The target is the histone-lysine N-methyltransferase, H3 lysine-79 specific, from Legionella.

Target sequence: MASYWRIKRWHHALAIQSHLPVFNNLYHDINGYQLSRQARATHDGLEFIYGEIEFLSFIALLSLTKPDKNTLFYDLGSGTGKAVLACTMVYSVHKAVGIEYFPALHHCAQKQAQQLAQQPAYAQQSKAIEFIRNDFFNEPLIHATLIFINATTLFGNTWERLVAHLESQAKQATIITTSKALHSPYFKISHQTQVSMSWGIVWAYIHIPVATLTKQLENIE

Starting minibinder: KTLSEAYEKYREELEQFARDVERAKNDEEARRIAEEFMRYLKENLDREEFKFVQFIAIFIEGEYR

Computed backbone of the complex, before any changes:
């Protein structure tokens, strides 16, 4: 490995870090834990289980999937919008969609997207952002190419329902999960690594579609 | 704290990791090397150091794969 390549690698890493201060400024007055706690206390009683992936950890995971202008990114349970905003700040994707059930979290994400759009450096990229207030089980995923799921609060039956939903609606997508691996004959884990959440260090998993691998083998022949 | 400061502090570890990933014979070996390195980082760094160094390590892995 030549020293030129190590310097080039560094240059790319530093460029990604230049977004971090802007991201931190957008969220410095937002307490996602408190918003989630208040919203969930009246609904499912899981108000004490919440975490957000750190910006650099999320971008590192995304970098392994090589997002581009054809990427249709979906964040299932998007909360205050951090993953959707980070994705569009760093990558020029076709669309980045956040689906969030709780109104207070959803409205926070919309406000943060509006603030991002007011910054000239991000105004064009922010046009790719869409936040949907809905149960993600009710949203079509057949067009998604890249899906992010922070699975920390998805236990038992809810997790099993989500796996079935992804098998039905998202067999074409690369899927990133935190805390839980996706066990399915339609997906293969291509990476697993440890990443930083707001509360600790967890496993993250990148899953690629088996159908994509089958297509690649057919084209070789 | 910056990615440059984290890299300088852990340069030797990160450079050895980069060499190990580059020398891996296939993707499975590279993945195993990366998983072992991540466990090392989690066990030996505090959380503030971990979040910067893990980014650098994952970025290095992506450049060689």
């Amino acid at each position: 490995m030549a020293s030129y390549w190590r310097i080039k690698r560094w240059h790319h890493a530093l460029a990604i870090q230049s977004h971090l201060p802007v991201f931190n400024n957008l969220y410095h007055d937002i307490n996602g834990y408190q918003l989630s706690r208040q919203a969930r206390a009246t609904h499912d009683g899981l108000e004490f289980i919440y975490g957000e992936i750190e910006f650099l950890s999320f971008i590192a995971l995304l970098s392994l999937t090589k997002p581009d202008k054809n990427t249709l990114f979906y964040d299932l349970g998007s909360g205050t919008g951090k993953a959707v905003l980070a994705c569009t700040m760093v990558y020029s994707v076709h669309k980045a969609v956040g689906i969030e059930y709780f109104p207070a979290l959803h409205h926070c994400a919309q406000k943060q997207a509006q603030q991002l759009a007011q910054q000239p450096a991000y105004a064009q990229q922010s046009k790719a952002i869409e936040f949907i207030r809905n149960d993600f089980f009710n949203e079509p995923l057949i067009h998604a190419t890249l899906i992010f799921i922070n699975a920390t609060t998805l236990f038992g039956n809810t997790w099993e329902r989500l796996v079935a939903h992804l098998e039905s609606q998202a067999k074409q997508a690369t899927i990133i999960t935190t805390s839980k691996a996706l066990h399915s004959p339609y997906f293969k884990i291509s990476h697993q690594t440890q990443v930083s959440m707001s509360w600790g260090i967890v496993w993250a998993y990148i899953h690629i579609p088996v159908a994509t691998l089958t297509k690649q083998l057919e084209n070789i022949e | 704290k910056t990615l440059s400061e984290a890299y300088e502090k852990y340069r030797e570890e990160l450079e050895q990791f980069a060499r190990d990933v580059e020398r891996a014979k296939n993707d499975e070996e590279a993945r195993r090397i990366a998983e072992e390195f991540m466990r090392y980082l989690k066990e030996n760094l505090d959380r503030e150091e971990f979040k910067f160094v893990q980014f650098i390590a994952i970025f290095i892995e992506g450049e060689y794969r």

All structures here were computed, and every change in binding is a prediction rather than a measurement.

## Mutant 1: L3W, R19E, R31Q, M38E

These substitutions, made together in the starting design, sharply decreased predicted affinity. In the parent, binder L3 on helix 1 lay against target W10, A13 and Q17. On helix 2, R31 hydrogen-bonded to the backbone of target S190, and M38 rested on target Q194. Binder R19 had no stable contact.

The mutant could not be placed reliably on the target, so its contacts are unknown. A bulky tryptophan at position 3 or a charge at packed position 38 might have been responsible. The parent was kept.

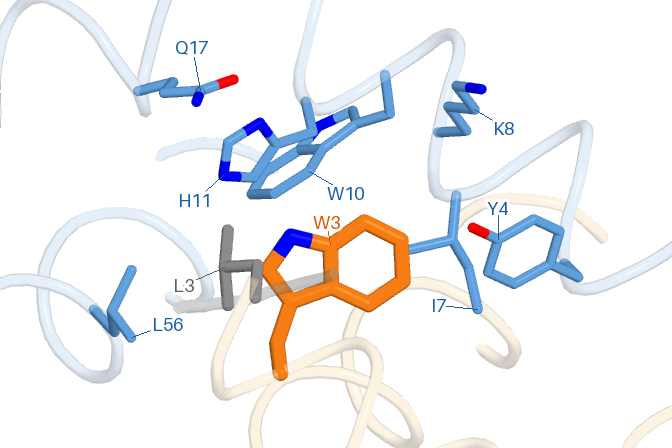
L3W is shown with target W10, H11 and Q17; in the close-ups, old side chains are gray, new ones orange and target residues blue. Only one of the repeated predictions is pictured each time, with dashes for its possible hydrogen bonds; only those that persist from model to model count as bonds in the text.

## Mutant 2: R31Q, F50L, I56V, E61R

Predicted affinity decreased with this set, and it was dropped. Binder Q31 traded the backbone hydrogen bond to target S190 for one to Q192. On helix 3, F50 had covered target Q194, V195 and I201, whereas leucine reached only I201. Valine at binder position 56 no longer met target W10, and R61 merely grazed the surface.

Binder Q54 also lost its hydrogen bond to target S57. Shrinking the hydrophobic side chains probably left the interface less well filled, although no single substitution can be blamed.

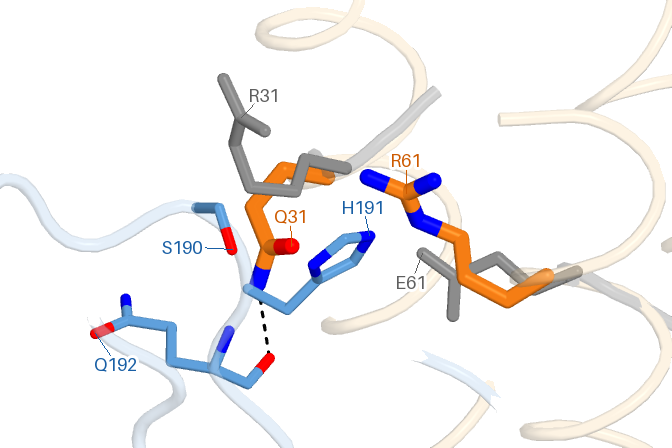
R31Q and E61R are shown with target S190, H191 and Q192.

## Mutant 3: E22M, I58F

This pair produced a large decrease in predicted affinity and was discarded. Position 22, on binder helix 1, made no lasting contact as either residue. Binder I58 sat against target A60, L64 and T193, and phenylalanine kept those neighbors while adding L61.

The contacts alone do not explain the loss. The rigid ring may have been too big for the space that isoleucine filled, but an effect of E22M cannot be excluded.

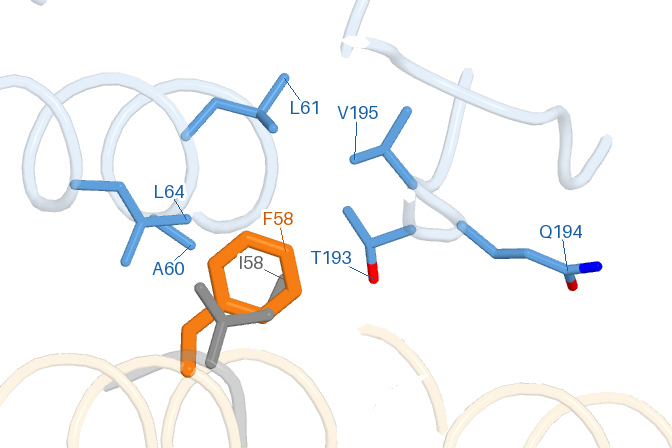
I58F is shown among target A60, L61, L64 and T193.

## Mutant 4: E15Q, E35M, K42H, F59L

With these changes, predicted affinity decreased. Binder position 15 stayed clear of the target. On helix 2, M35 met target W203 where glutamate had met Q192, and H42 added a hydrogen bond to target Q194. On helix 3, however, F59 had spanned target R9, H12, A13 and I16, and leucine retained only A13.

In this setting, the lost packing may have outweighed the new hydrogen bond. The starting design remained the parent.

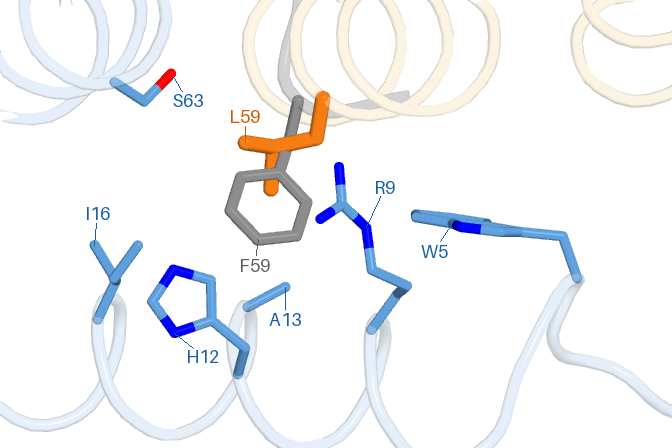
F59L is shown beside target R9, H12, A13 and I16.

## Mutant 5: R47Y, F55V

Together, these helix 3 substitutions increased predicted affinity. Binder R47 had leaned on target W199 and hydrogen-bonded to the backbone of S198. Tyrosine bonded instead to the backbone of target M197 and lay against G200 and I201. Binder F55 had touched target A13, I16, L56 and A60, while valine kept only L56.

A tyrosine offers both a flat packing surface and a hydroxyl group, which may suit this exposed stretch of backbone. Its contribution could not be separated from that of F55V. Both were carried forward in the new parent.

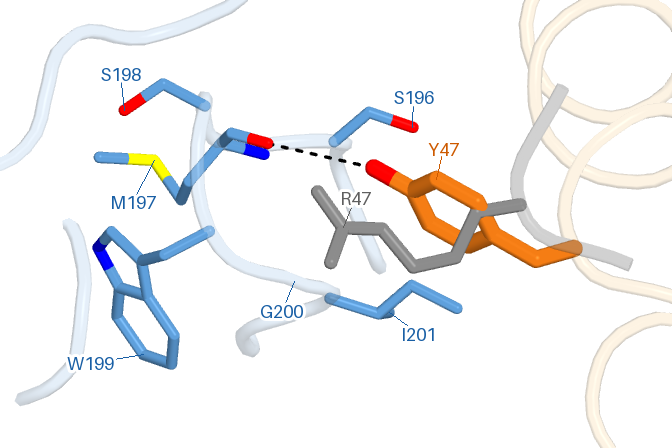
R47Y is shown along target residues S196 to I201.

## Mutant 6: V55F, F59L

Restoring F55 while introducing F59L decreased predicted affinity. The ring at binder position 55 regained target I16 and A60. Binder F59, which in this parent rested on target I16, A60 and S63, gave way to a leucine that met only H12.

Binder K51 gained a salt bridge to target E54, but binder L3 lost its backbone hydrogen bond to target Q17. The gains apparently did not cover the losses, and the parent stood.

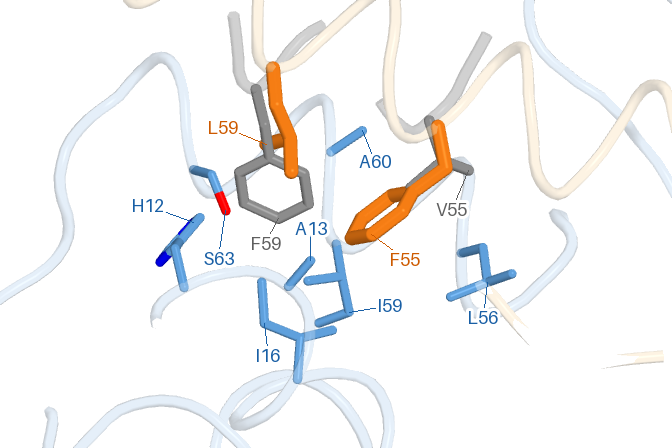
V55F and F59L are shown with target H12, I16, L56 and A60.

## Mutant 7: E61V

On its own, E61V greatly decreased predicted affinity. The glutamate, near the end of binder helix 3, had lain against target L64. Valine met target T193 and W203 instead, and the whole binder shifted. Binder D27 and R31 found hydrogen bonds to target Q192, while binder K42 came away from target Q194 and I201.

A short, branched, nonpolar side chain seemed unable to preserve the arrangement that glutamate supported. E61 was retained.

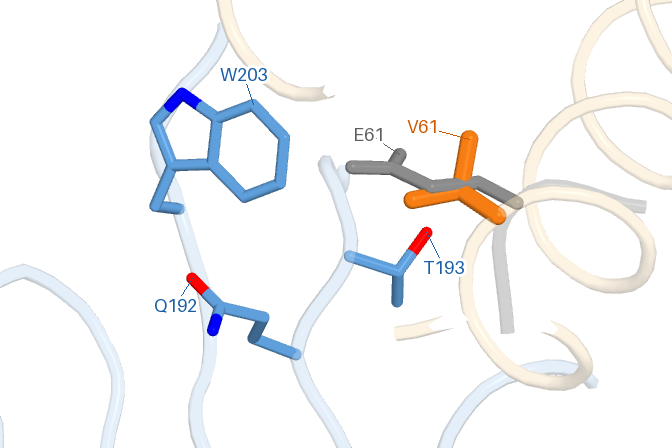
E61V is shown near target Q192, T193 and W203, with the old binder laid onto the new pose.

## Mutant 8: R11E, F59L

A steep decrease in predicted affinity followed this pair. Binder R11, on helix 1, had no regular partner, and glutamate only brushed target M1. L59 held on to target A60 and picked up W10 but gave up I16 and S63.

The binder moved: its L3 left target Q17, and its Y7 left target W10 for the target's N-terminus. Either the charge reversal or the smaller side chain could have unseated helix 1, and neither was kept.

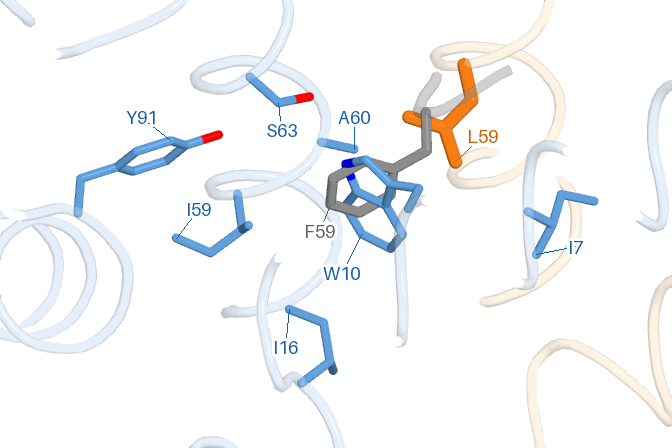
F59L is shown with target W10, I16, A60 and S63.

## Mutant 9: R19N

R19N left predicted affinity essentially unchanged. The arginine on binder helix 1 had made no consistent contact, while asparagine formed a hydrogen bond to target R6. Exposed polar groups are already well satisfied by water, which may be why the new bond brought no clear benefit. The parent was unchanged.

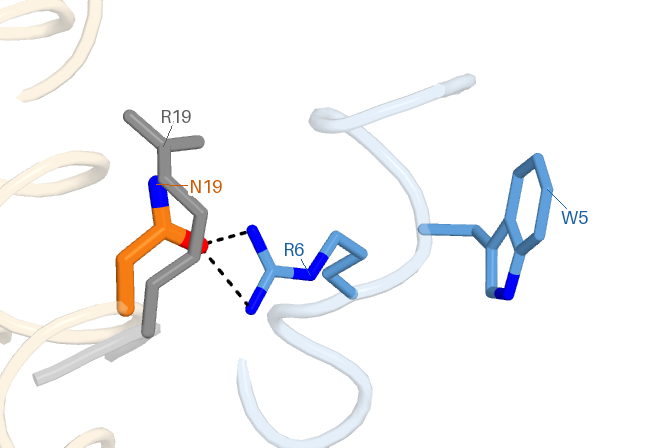
R19N is shown next to target W5 and R6.

## Mutant 10: K51L, F52M, V55F, F59L

Predicted affinity increased when these helix 3 substitutions were combined. Binder K51 had hardly reached target S196, but leucine settled against target E54. Binder M52 only skimmed target L56, on which phenylalanine had rested. Binder F55 spread across target A13, I16, L56, I59 and A60, and L59 kept A60. The pose shifted, with binder Y47 now hydrogen-bonding to target E54 and binder R31 lying on target Q192 and W203.

Mutant 6 had made V55F and F59L in the same parent, so the difference lay in K51L, F52M or both. They may have let the helix seat F55 more fully in the hydrophobic patch. This mutant became the parent.

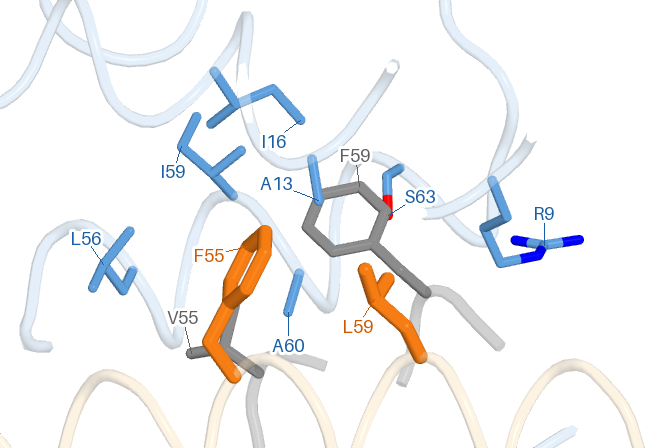
V55F and F59L are shown with target A13, I16, L56, I59 and A60.

## Mutant 11: S4A

There was no appreciable change in predicted affinity with S4A. The serine on binder helix 1 had only a glancing contact with target W10 and L14, and alanine had none that persisted. The hydroxyl appeared dispensable, but its removal offered no advantage and was not adopted.

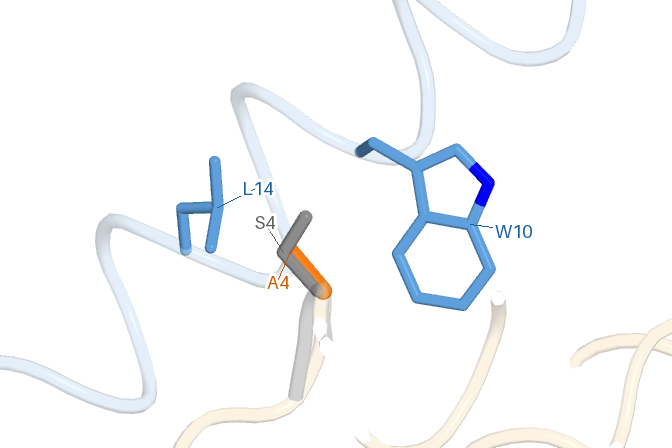
S4A is shown near target W10 and L14.

## Mutant 12: G62A, E63M

Predicted affinity held about level with this pair at the end of helix 3. Binder A62 rested on target L64, which glycine had scarcely touched. Binder E63 had formed a salt bridge with target R9, and methionine replaced it with packing against target Y4 and R9. Added nonpolar contact may have offset the lost charge pair. The parent was kept.

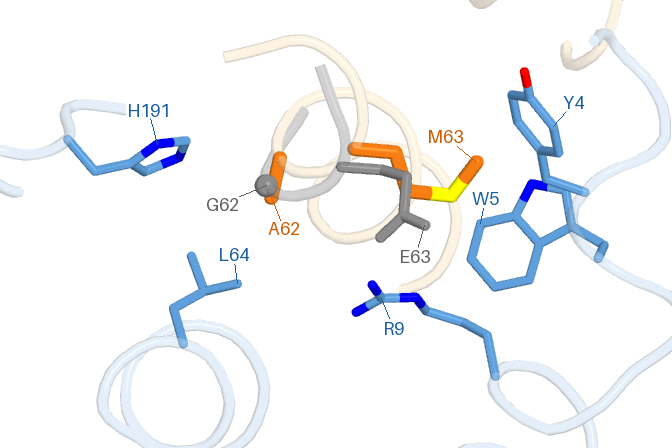
G62A and E63M are shown with target Y4, R9 and L64.

## Mutant 13: E35D, I58V, G62K, R65K

This combination decreased predicted affinity markedly and was set aside. Binder E35 had hydrogen-bonded to target W203, while the shorter aspartate bonded to Q194. Binder V58 kept target A60 but lost T193. K62 lay against target L64, and terminal K65 lost the arginine's faint contact with target H191.

The pose moved as well. Underfilling position 58 or crowding position 62 could have caused this, but neither was tested alone.

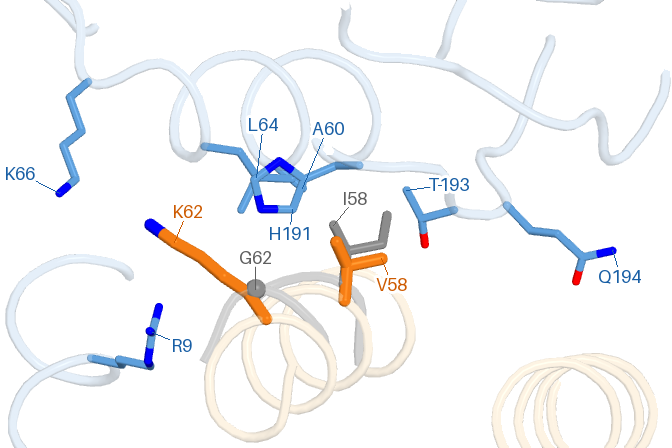
I58V and G62K are shown with target A60, L64, H191 and T193.

## Mutant 14: A34I

The single substitution A34I increased predicted affinity. Alanine on binder helix 2 had barely reached target Q194 and W203, whereas isoleucine packed against both and against T193. Binder E35 stopped packing on target W203, and binder E61 gained a hydrogen bond to target H191.

The larger hydrophobic side chain most likely filled a gap over the target's strands. A34I was carried into the next parent.

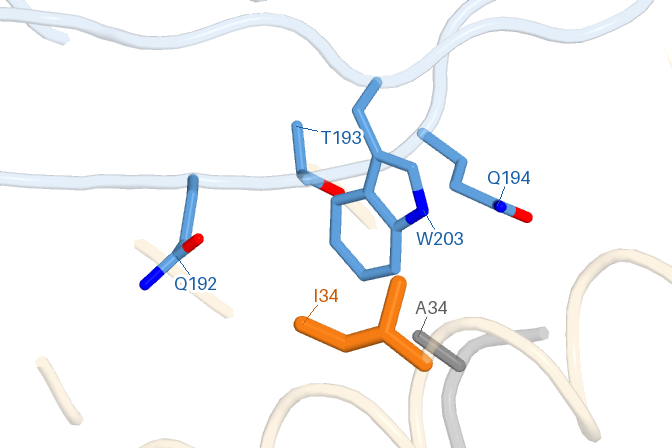
A34I is shown against target T193, Q194 and W203.

## Mutant 15: L3I, E8L, E63D, Y64R

These substitutions made little difference to predicted affinity. Binder I3 kept the backbone hydrogen bond to target Q17 but lost A13, and D63 preserved the salt bridge with target R9. Neither L8 nor R64 of the binder engaged the target.

Binder L59 gained target A60 and L64, while binder E61 lost its hydrogen bonds to target H191 and T193. These changes may have balanced, and the parent stayed.

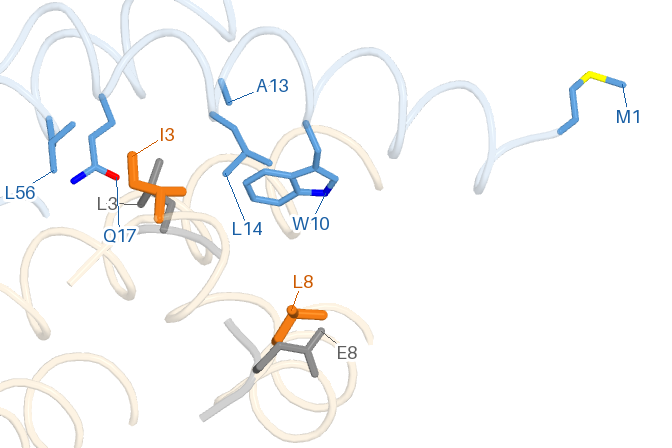
L3I and E8L are shown with target W10, A13 and Q17.

## Mutant 16: Y64V

With Y64V, predicted affinity stayed about the same. Tyrosine at the tip of binder helix 3 had brushed target Y4, and valine did no more with target M1. The position seemed too peripheral to matter much, and the tyrosine remained.

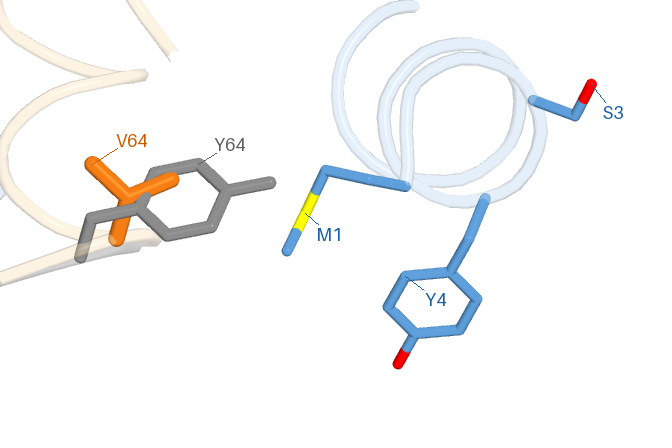
Y64V is shown near target M1, S3 and Y4.

## Mutant 17: R31V, E35L

Predicted affinity was much the same after these helix 2 substitutions. Binder V31 still lay on target Q192 and W203, though without the arginine's hydrogen bond to Q192. Binder L35 met target W203 where glutamate had met Q194, and binder I34 lost Q194. Nonpolar packing apparently served about as well here as the charged residues had. The pair was not adopted.

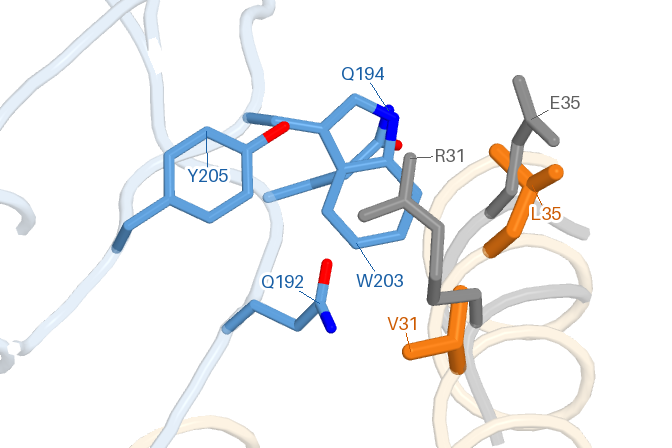
R31V and E35L are shown with target Q192, Q194 and W203.

## The final design and its target

Mutant 14 was the best design overall, with a confidently modelled interface and a large increase in predicted affinity over the start. It carried A34I, R47Y, K51L, F52M and F59L, with position 55 back at phenylalanine.

Final sequence: KTLSEAYEKYREELEQFARDVERAKNDEEARRIIEEFMRYLKENLDYEEFLMVQFIAILIEGEYR

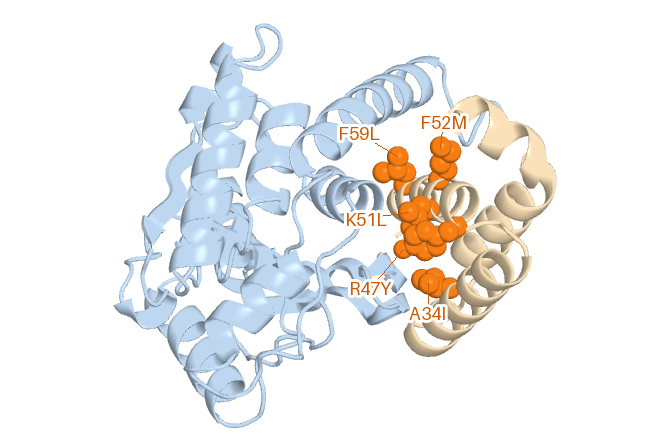
The final complex is shown with the target in pale blue, the binder in pale orange and the side chains that differ from the start as orange spheres.

The predictions favored hydrophobic side chains sized to fit two neighboring surfaces. On the target's helices, binder F55 covered I16, L56, I59 and A60, while binder I58 bridged target A60 and L64 to T193. Mutants with a larger or smaller residue at position 58 fared poorly, though each had other changes. On the target's strands, isoleucine at binder position 34 gave the clearest single gain, and binder M38 and F50 covered target Q194 and I201.

Around that core, the favored design placed Y47 and L51 against target E54, Q54 within hydrogen-bonding reach of target S57 and S196, and E61 beside target H191 and T193. Binder L3 and Y7 held helix 1 against target Q17 and W10. Binder positions 4, 19 and 64 tolerated the substitutions tried, as did 31, 35 and 63 in some combinations.

The predictions argued against valine at binder position 61, and against assuming that a substitution transfers between backgrounds: F59L accompanied a gain only alongside K51L, F52M and V55F. An added hydrogen bond at the rim did little for predicted affinity, whereas filling the gap over target W203 increased it.